Target, a bacterial DksA/TraR C4-type zinc finger domain-containing protein: MMTAEEKSVIRKRVRHEIQTLRESIETLTDLISDDEVQSDANDWFTSKENTGKEINKQALVKAKQRLKILNEVLKRIDSPAYGICTVCKKPIPFERMKAMPTATRCLSCG

Starting design, a minibinder of 74 residues: MTLEEFLRQKRELYDEFIYYVRSQYDYLNYQAEENGDLSPILADDAEEIAFIAYIYYLNYLRRLRRLYKRYKRS

Backbone model:
């Protein structure tokens, strides 16, 4: 299975991403609020502005969801089951877990 | 802060951003070397990589804005 050192690498990257997400959530919240205050016309320019606002609203939802998932990763990372494919029950390669710490399936089962 | 120090810190912010974005491709490089060709990327992995890159980019822009404000106040 993964070694203690391999889990330490993943834990450090996950903690860094959590901090980055928190800061980006603040930025996304600010971007969404600015768009709402400035909108005053119903034309195709307004539709374009709403598209950018909608993209940032979806990104905010996804960022909050990912933050929750990464915190669950931190709770589970010391478990023997962490890094085991839920379908085939074989270890997921360390390089995949390092790149995708949220992965629950190997590439063959994914 | 001096202009020289501002430019140095600006470079460090960019280098940090690039470091974390590139780390998303470490697995792709591993697969290419292992198989001798490009393996298909799962659609979910591609979406995750793009989203993470956007998140790190927003963080980079936020940090750059804060750095610029400190430079202007010095």
């Amino acid at each position: 299975m993964m070694t203690a050192e391999e889990k330490s690498v993943i834990r450090k990257r996950v903690r860094h991403e959590i901090q980055t997400l928190r800061e980006s959530i603040e930025t996304l919240t600010d971007l969404i609020s600015d768009d709402e205050v400035q909108s005053d016309a119903n034309d195709w320019f307004t539709s374009k502005e709403n598209t950018g606002k909608e993209i940032n609203k979806q990104a905010l939802v996804k960022a909050k969801q990912r933050l929750k998932i990464l915190n669950e990763v931190l709770k589970r990372i010391d478990s023997p089951a962490y890094g085991i494919c839920t379908v085939c029950k074989k270890p997921i390669p360390f390089e995949r877990m390092k790149a995708m710490p949220t992965a629950t399936r190997c590439l063959s089962c994914g | 802060m001096t202009l020289e120090e501002f430019l140095r810190q600006k470079r460090e912010l960019y280098d940090e951003f690039i470091y974390y974005v590139r780390s998303q491709y470490d697995y792709l490089n591993y697969q290419a070397e292992e198989n001798g060709d490009l393996s298909p990327i799962l659609a979910d992995d591609a979406e995750e990589i793009a989203f993470i890159a956007y998140i790190y980019y927003l963080n980079y822009l936020r940090r750059l804005r804060r750095l610029y404000k400190r430079y202007k106040r010095s």

The site is mostly helical. The binder's second helix lies against target residues from H16 to L28 and from N56 to R66, where charged side chains mix with nonpolar ones. Its first helix meets target R13 and H16, and both helices reach a patch around target R96, M100 and L107.

All structures and binding outcomes here are computed predictions, not measurements. Each design is made from the parent, the best design so far.

## Design 1

What does L42→I + F51→M + I55→L do to the starting design?

Result: It makes a far poorer predicted binder. In the parent, L42 rests on target G110, F51 on target A59, K62, A63 and R66, and I55 on target T20, L21 and S24. The variant cannot be placed reliably. All three replacements are hydrophobic, which suggests that shape matters at one or more of these positions.

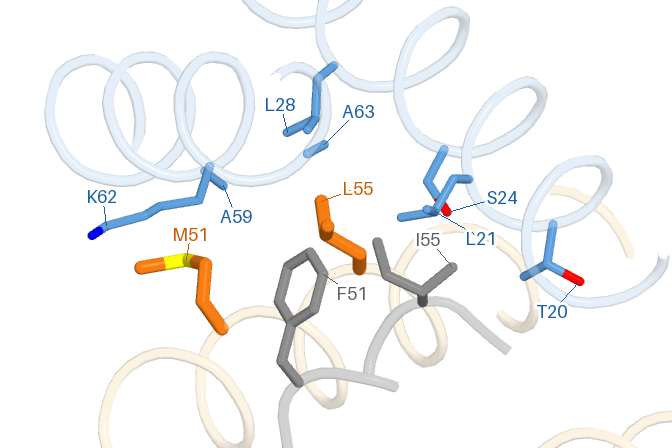
I55→L and F51→M, with old side chains gray and new ones orange, beside target T20, L21, S24, L28, A59, K62 and A63 in blue. Here and below, any dashes link polar atoms that lie close in one sampled model; some don't hold up in repeat predictions, and the text doesn't count them.

## Design 2

How does L42→M + D45→S + R62→L fare?

Result: It underperforms badly in silico. Binder positions 42 and 45 lose steady contact, including the salt bridge from D45 to target R96. Binder L62 only grazes target T27, where arginine pairs with target E26. The binder also shifts, plausibly because these charge pairs help position it.

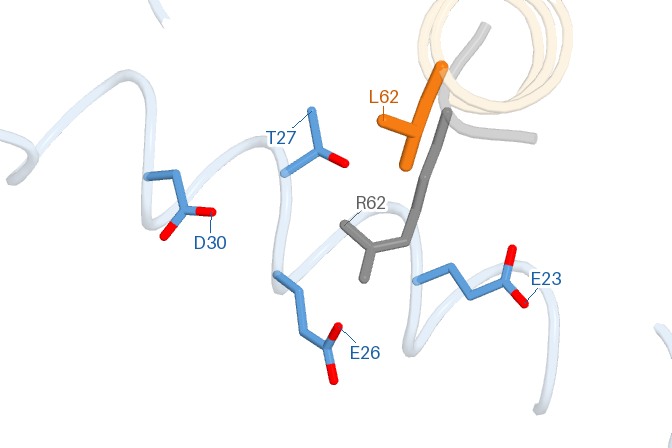
R62→L beside target E23, E26, T27 and D30.

## Design 3

What happens with I55→S alone?

Result: The mutation is predicted to be very harmful. The parent's I55 sits against target T20, L21 and S24, and with serine no dependable binding arrangement emerges. Serine could still make the backbone hydrogen bond to target S24, so the likely loss is the nonpolar bulk of isoleucine.

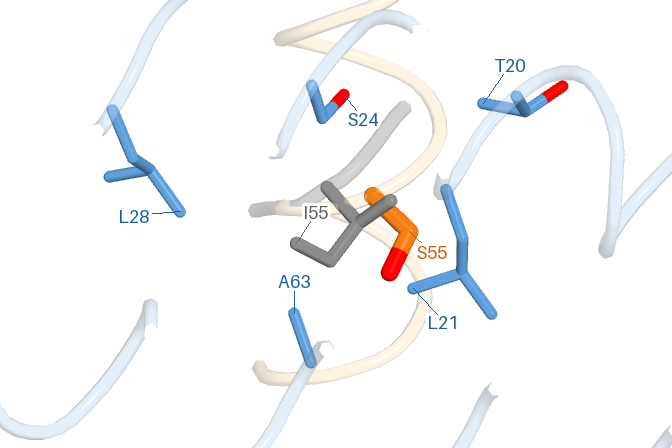
I55→S laid onto the parent's pose, with target T20, L21, S24, L28 and A63.

## Design 4

Does E16→Y + F51→L + I52→V help or hurt?

Result: This design is a much poorer predicted binder. The parent's E16 hydrogen-bonds to target H16, while F51 and I52 both lean on target R66. Shrinking those two neighbours may loosen the fit, but the variant's placement is too uncertain to tell.

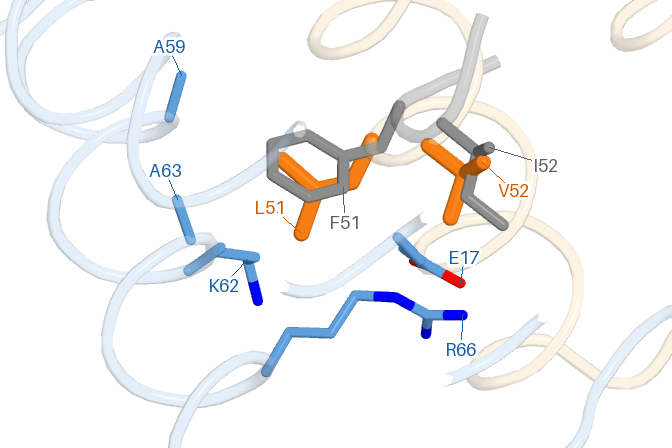
F51→L and I52→V near target E17, A59, K62, A63 and R66.

## Design 5

What is the effect of I41→A?

Result: It outperforms the parent in silico by a wide margin and becomes the new parent. I41, in the binder's second helix, has no stable target contact, whereas alanine nestles against target L107 and G110. Binder Y27 gains a hydrogen bond to target R96 and contact with M100, although binder R63 loses its salt bridge to target E23. The smaller side chain probably lets this end of the binder settle closer.

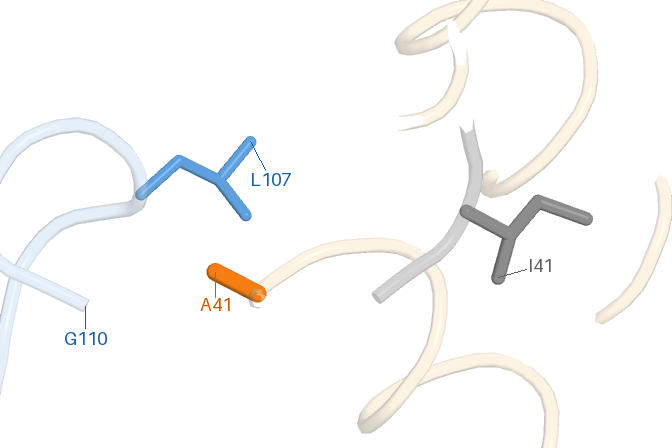
I41→A beside target L107 and G110, with the old binder laid onto the new pose.

## Design 6

How does E34→R + Y56→R + L58→I compare with the new parent?

Result: It underperforms in silico. Binder Y56 covers target H16, E17 and T20 and hydrogen-bonds to H16, but arginine here keeps only T20. Binder position 58 trades its packing on target L28 for glancing contacts, and position 34 has no steady partner either way. Thinner packing may explain the decline, though no mutation is isolated.

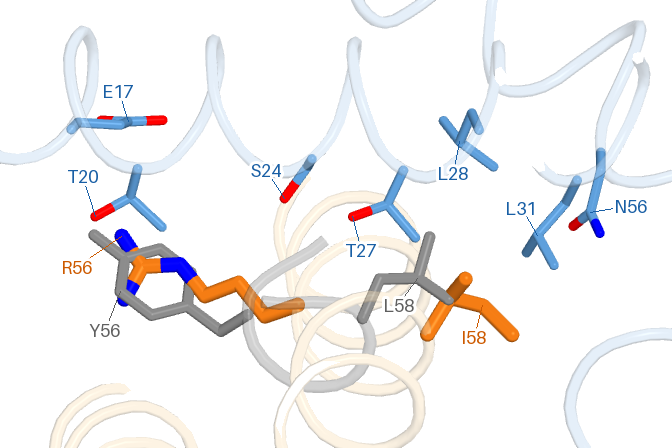
Y56→R and L58→I among target E17, T20, S24, T27, L28, L31 and N56.

## Design 7

What follows from D45→H + L58→I + L64→A?

Result: The combination is predicted to be harmful. Binder I58 spreads across target S24, T27 and L28, and A64 meets target F45. Binder H45, however, lies on target A99 and M100 without the salt bridge to R96, and binder Y27 loses its hydrogen bond to the same arginine. Those losses appear to outweigh the added packing.

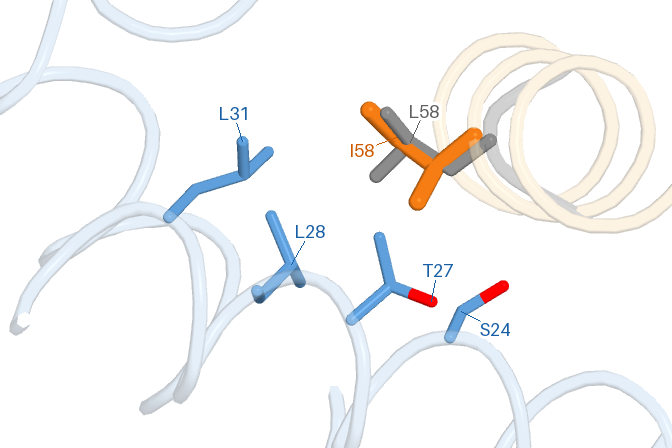
L58→I with target S24, T27, L28 and L31.

## Design 8

Where does A41→V + L42→T + F51→Y leave the binder?

Result: It is a far poorer predicted binder, with no trustworthy placement. In the parent, A41 and L42 both touch target L107, and F51 lies over target A59 and A63. Added bulk at 41 or a new hydroxyl at 42 or 51 could each disturb these nonpolar contacts.

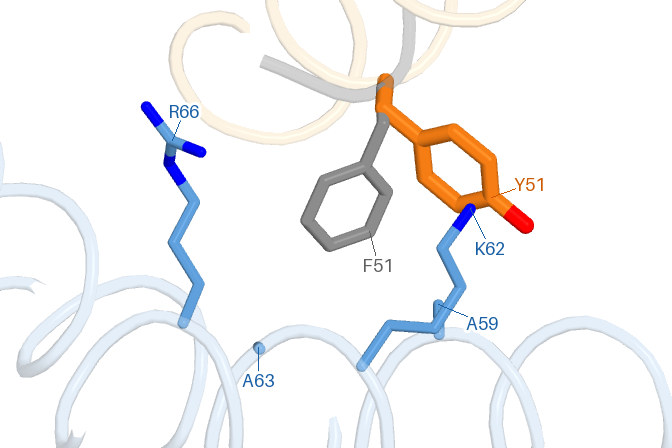
F51→Y laid onto the parent's pose, near target A59, K62, A63 and R66.

## Design 9

How does the binder respond to F51→W + L58→W + L64→F?

Result: It underperforms in silico. Binder W51 leaves target A63 and R66 for target I55 and Q58, while binder W58 meets target L31 instead of L28. Binder F64 finds no lasting partner, and E48 loses its hydrogen bond to target T102. The tryptophans may be too large for the original spaces.

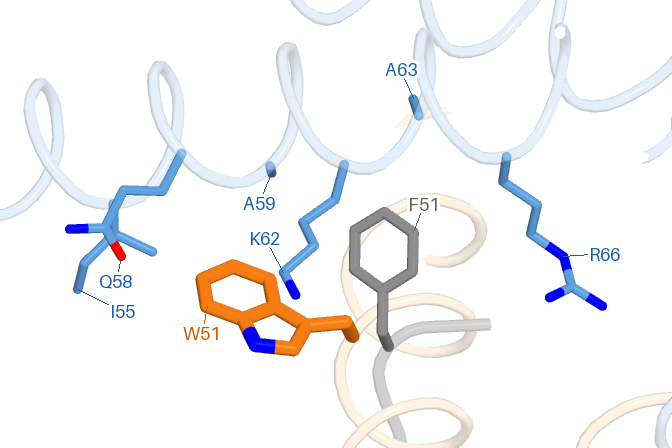
F51→W beside target I55, Q58, A59, K62, A63 and R66.

## Design 10

What does E48→Q do by itself?

Result: It is predicted to be harmless but no help, so the parent stays. Glutamine gives up the salt bridge and packing with target R66, yet still touches target M100 and hydrogen-bonds to T102. The negative charge therefore seems dispensable when a similar polar side chain remains.

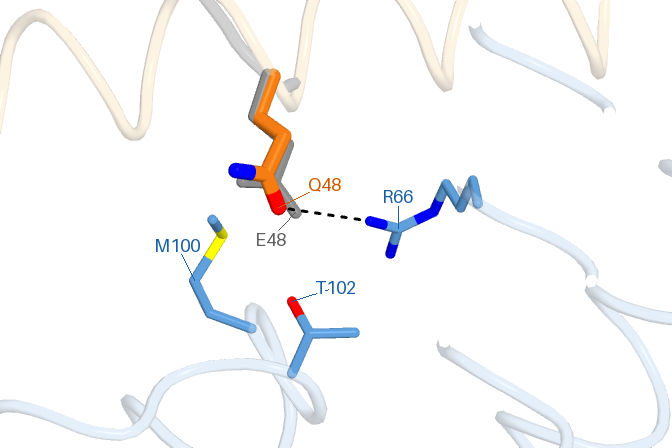
E48→Q with target R66, M100 and T102.

## Design 11

How does L64→H fare?

Result: It performs about as well as the parent in silico and is not kept. Neither side chain touches the target consistently, which probably explains the tolerance. Binder R62 loses a salt bridge to target E23 at no evident cost.

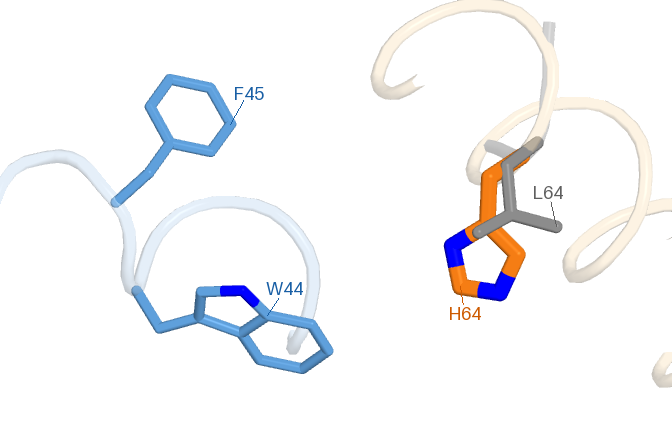
L64→H with target W44 and F45.

## Design 12

What happens with Y20→R?

Result: It is an equally good predicted binder, roughly, and the parent is retained. In the binder's first helix, arginine keeps the contact with target H16 and adds a hydrogen bond, while binder Y56 loses its own bond to H16. Binder R63 regains its salt bridge to target E23. The exchanges may simply balance out.

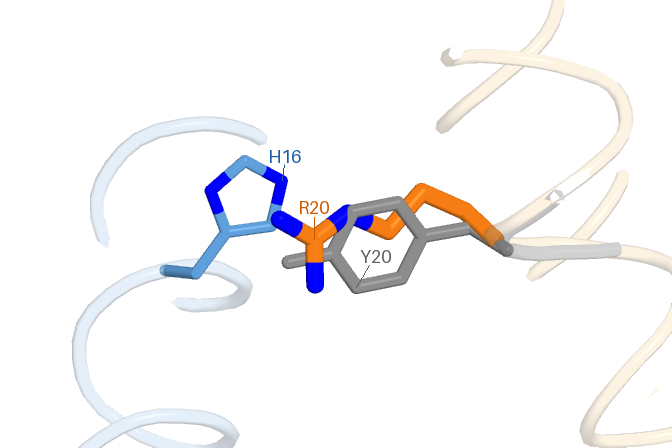
Y20→R beside target H16.

## Design 13

Does L13→I + Y56→R + L58→I help or hurt?

Result: The set is predicted to be helpful, and this design becomes the parent. Binder R56 keeps a hydrogen bond to target H16 and adds a salt bridge to E17, which tyrosine cannot offer. Binder I58 reaches target S24 and T27 as well as L28, and binder E16 and Y20 gain packing on target H16 and R13, respectively.

Design 6 shares the mutations at 56 and 58 yet underperforms, so context appears to matter. Neither binder position 13 nor 34 steadily touches the target, so their contacts do not explain the difference.

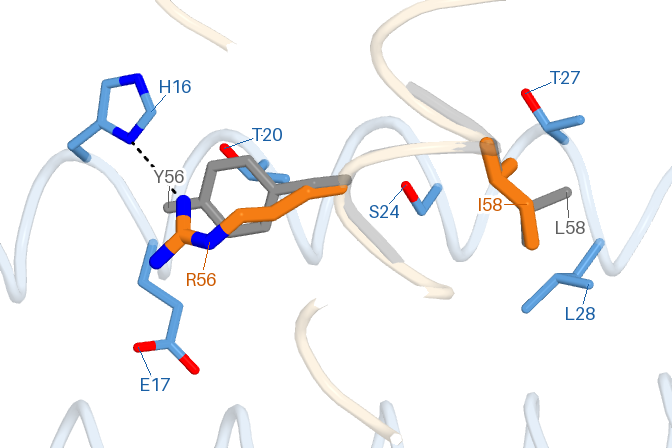
Y56→R and L58→I among target H16, E17, T20, S24, T27 and L28.

## Design 14

What is the effect of F51→L + Y54→L + R63→E?

Result: The design falls far below the new parent in silico. Binder L51 keeps target K62 but loses A59 and A63. Binder L54 lacks tyrosine's hydrogen bond to target N56 and its contact with A59, and binder E63 puts a negative charge near target E23. Lost ring packing and repulsion probably both contribute.

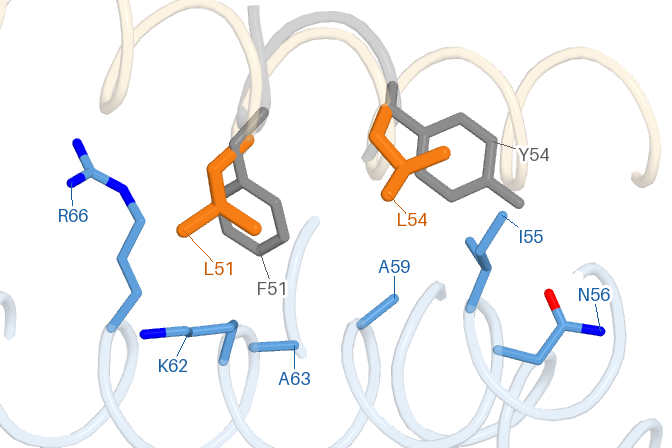
F51→L and Y54→L near target I55, N56, A59, K62, A63 and R66.

## Design 15

How does Y20→H + F51→Y + R62→N compare?

Result: It is a poorer predicted binder, although each new side chain makes a hydrogen bond: H20 to target H16, Y51 to target Q58 and N62 to target T27. In exchange, the ring at 51 leaves target A59 and A63, and the salt bridges to target E23 and E26 disappear. The new bonds seem worth less than what they replace.

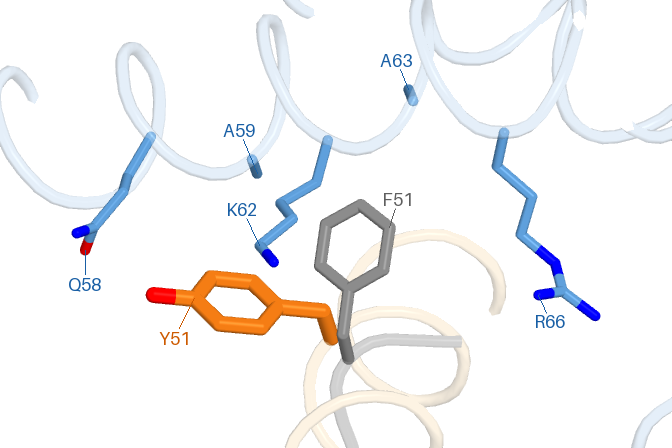
F51→Y beside target Q58, A59, K62, A63 and R66.

## Design 16

What follows from E48→R + I49→N + N59→A?

Result: Together they are predicted to be very harmful. Binder R48 brings a positive charge close to target R66, and N49 scarcely reaches target M100. Binder A59 loses asparagine's hydrogen bonds to target E23 and S24. Repulsion may cost more than the neutral glutamine of design 10, but the other losses could matter as much.

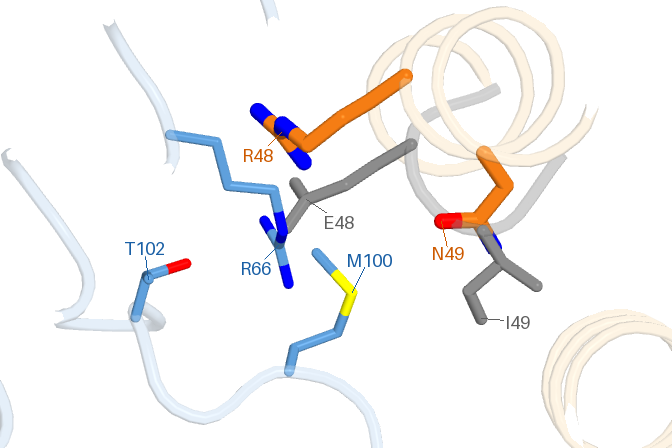
E48→R and I49→N with target R66, M100 and T102.

## Design 17

How does the binder respond to Y27→S + E48→K + N59→D?

Result: It underperforms severely in silico and cannot be positioned with confidence. Serine is probably too small to replace the parent's Y27 across target E95, R96, A99 and M100. In the parent's arrangement, binder K48 would face target R66 and binder D59 target E23, both pairings of like charges.

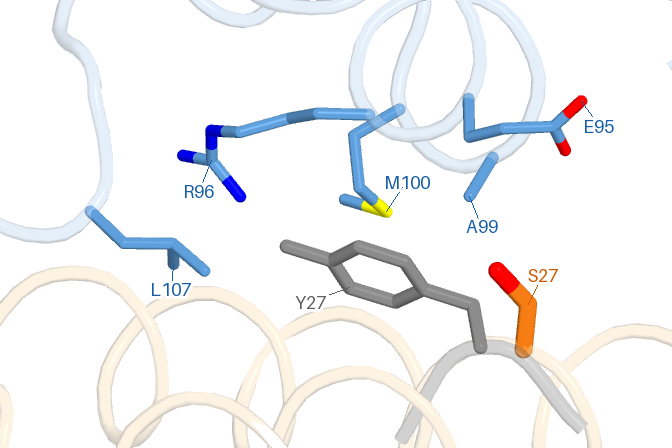
Y27→S beside target E95, R96, A99, M100 and L107.

## The best design

Design 13 carries L13→I + I41→A + Y56→R + L58→I. It is a far better predicted binder than the start, and its interface is modelled with confidence.

Final sequence: MTLEEFLRQKREIYDEFIYYVRSQYDYLNYQAEENGDLSPALADDAEEIAFIAYIRYINYLRRLRRLYKRYKRS

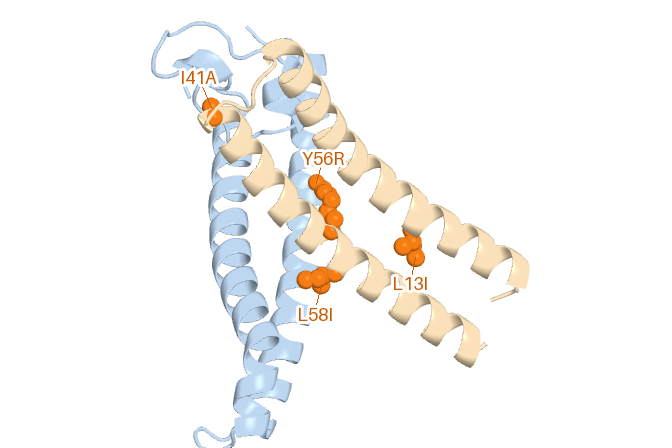
The whole final complex, with the target pale blue, the binder pale orange and side chains that differ from the start as orange spheres.

## What does this target want from a binder?

The predictions favor a closely fitted, nonpolar face on the binder's second helix. Single mutations give the clearest evidence: a small alanine at 41 against target L107 and G110, and isoleucine rather than serine at 55 against target L21 and S24. Phenylalanine at 51, over target A59 and A63, also appears favored, since every design replacing it underperforms, though none changes it alone.

Combined mutations suggest complementary polar partners around that face: binder D45 for target R96, R62 for target E23 and E26, and N59 for target E23. They also support tyrosines at 27 and 54 and a nonpolar residue at 49 against target M100. Binder R56, pairing with target E17, and I58 are predicted to help in the company of L13→I, but not of E34→R.

Glutamine at 48, arginine at 20 and histidine at 64 are each predicted to be harmless. The predictions disfavor designs that put positive charge near target R66 or negative charge near target E23, bring in tryptophans at 51 and 58, or give up fitted packing and salt bridges for scattered hydrogen bonds.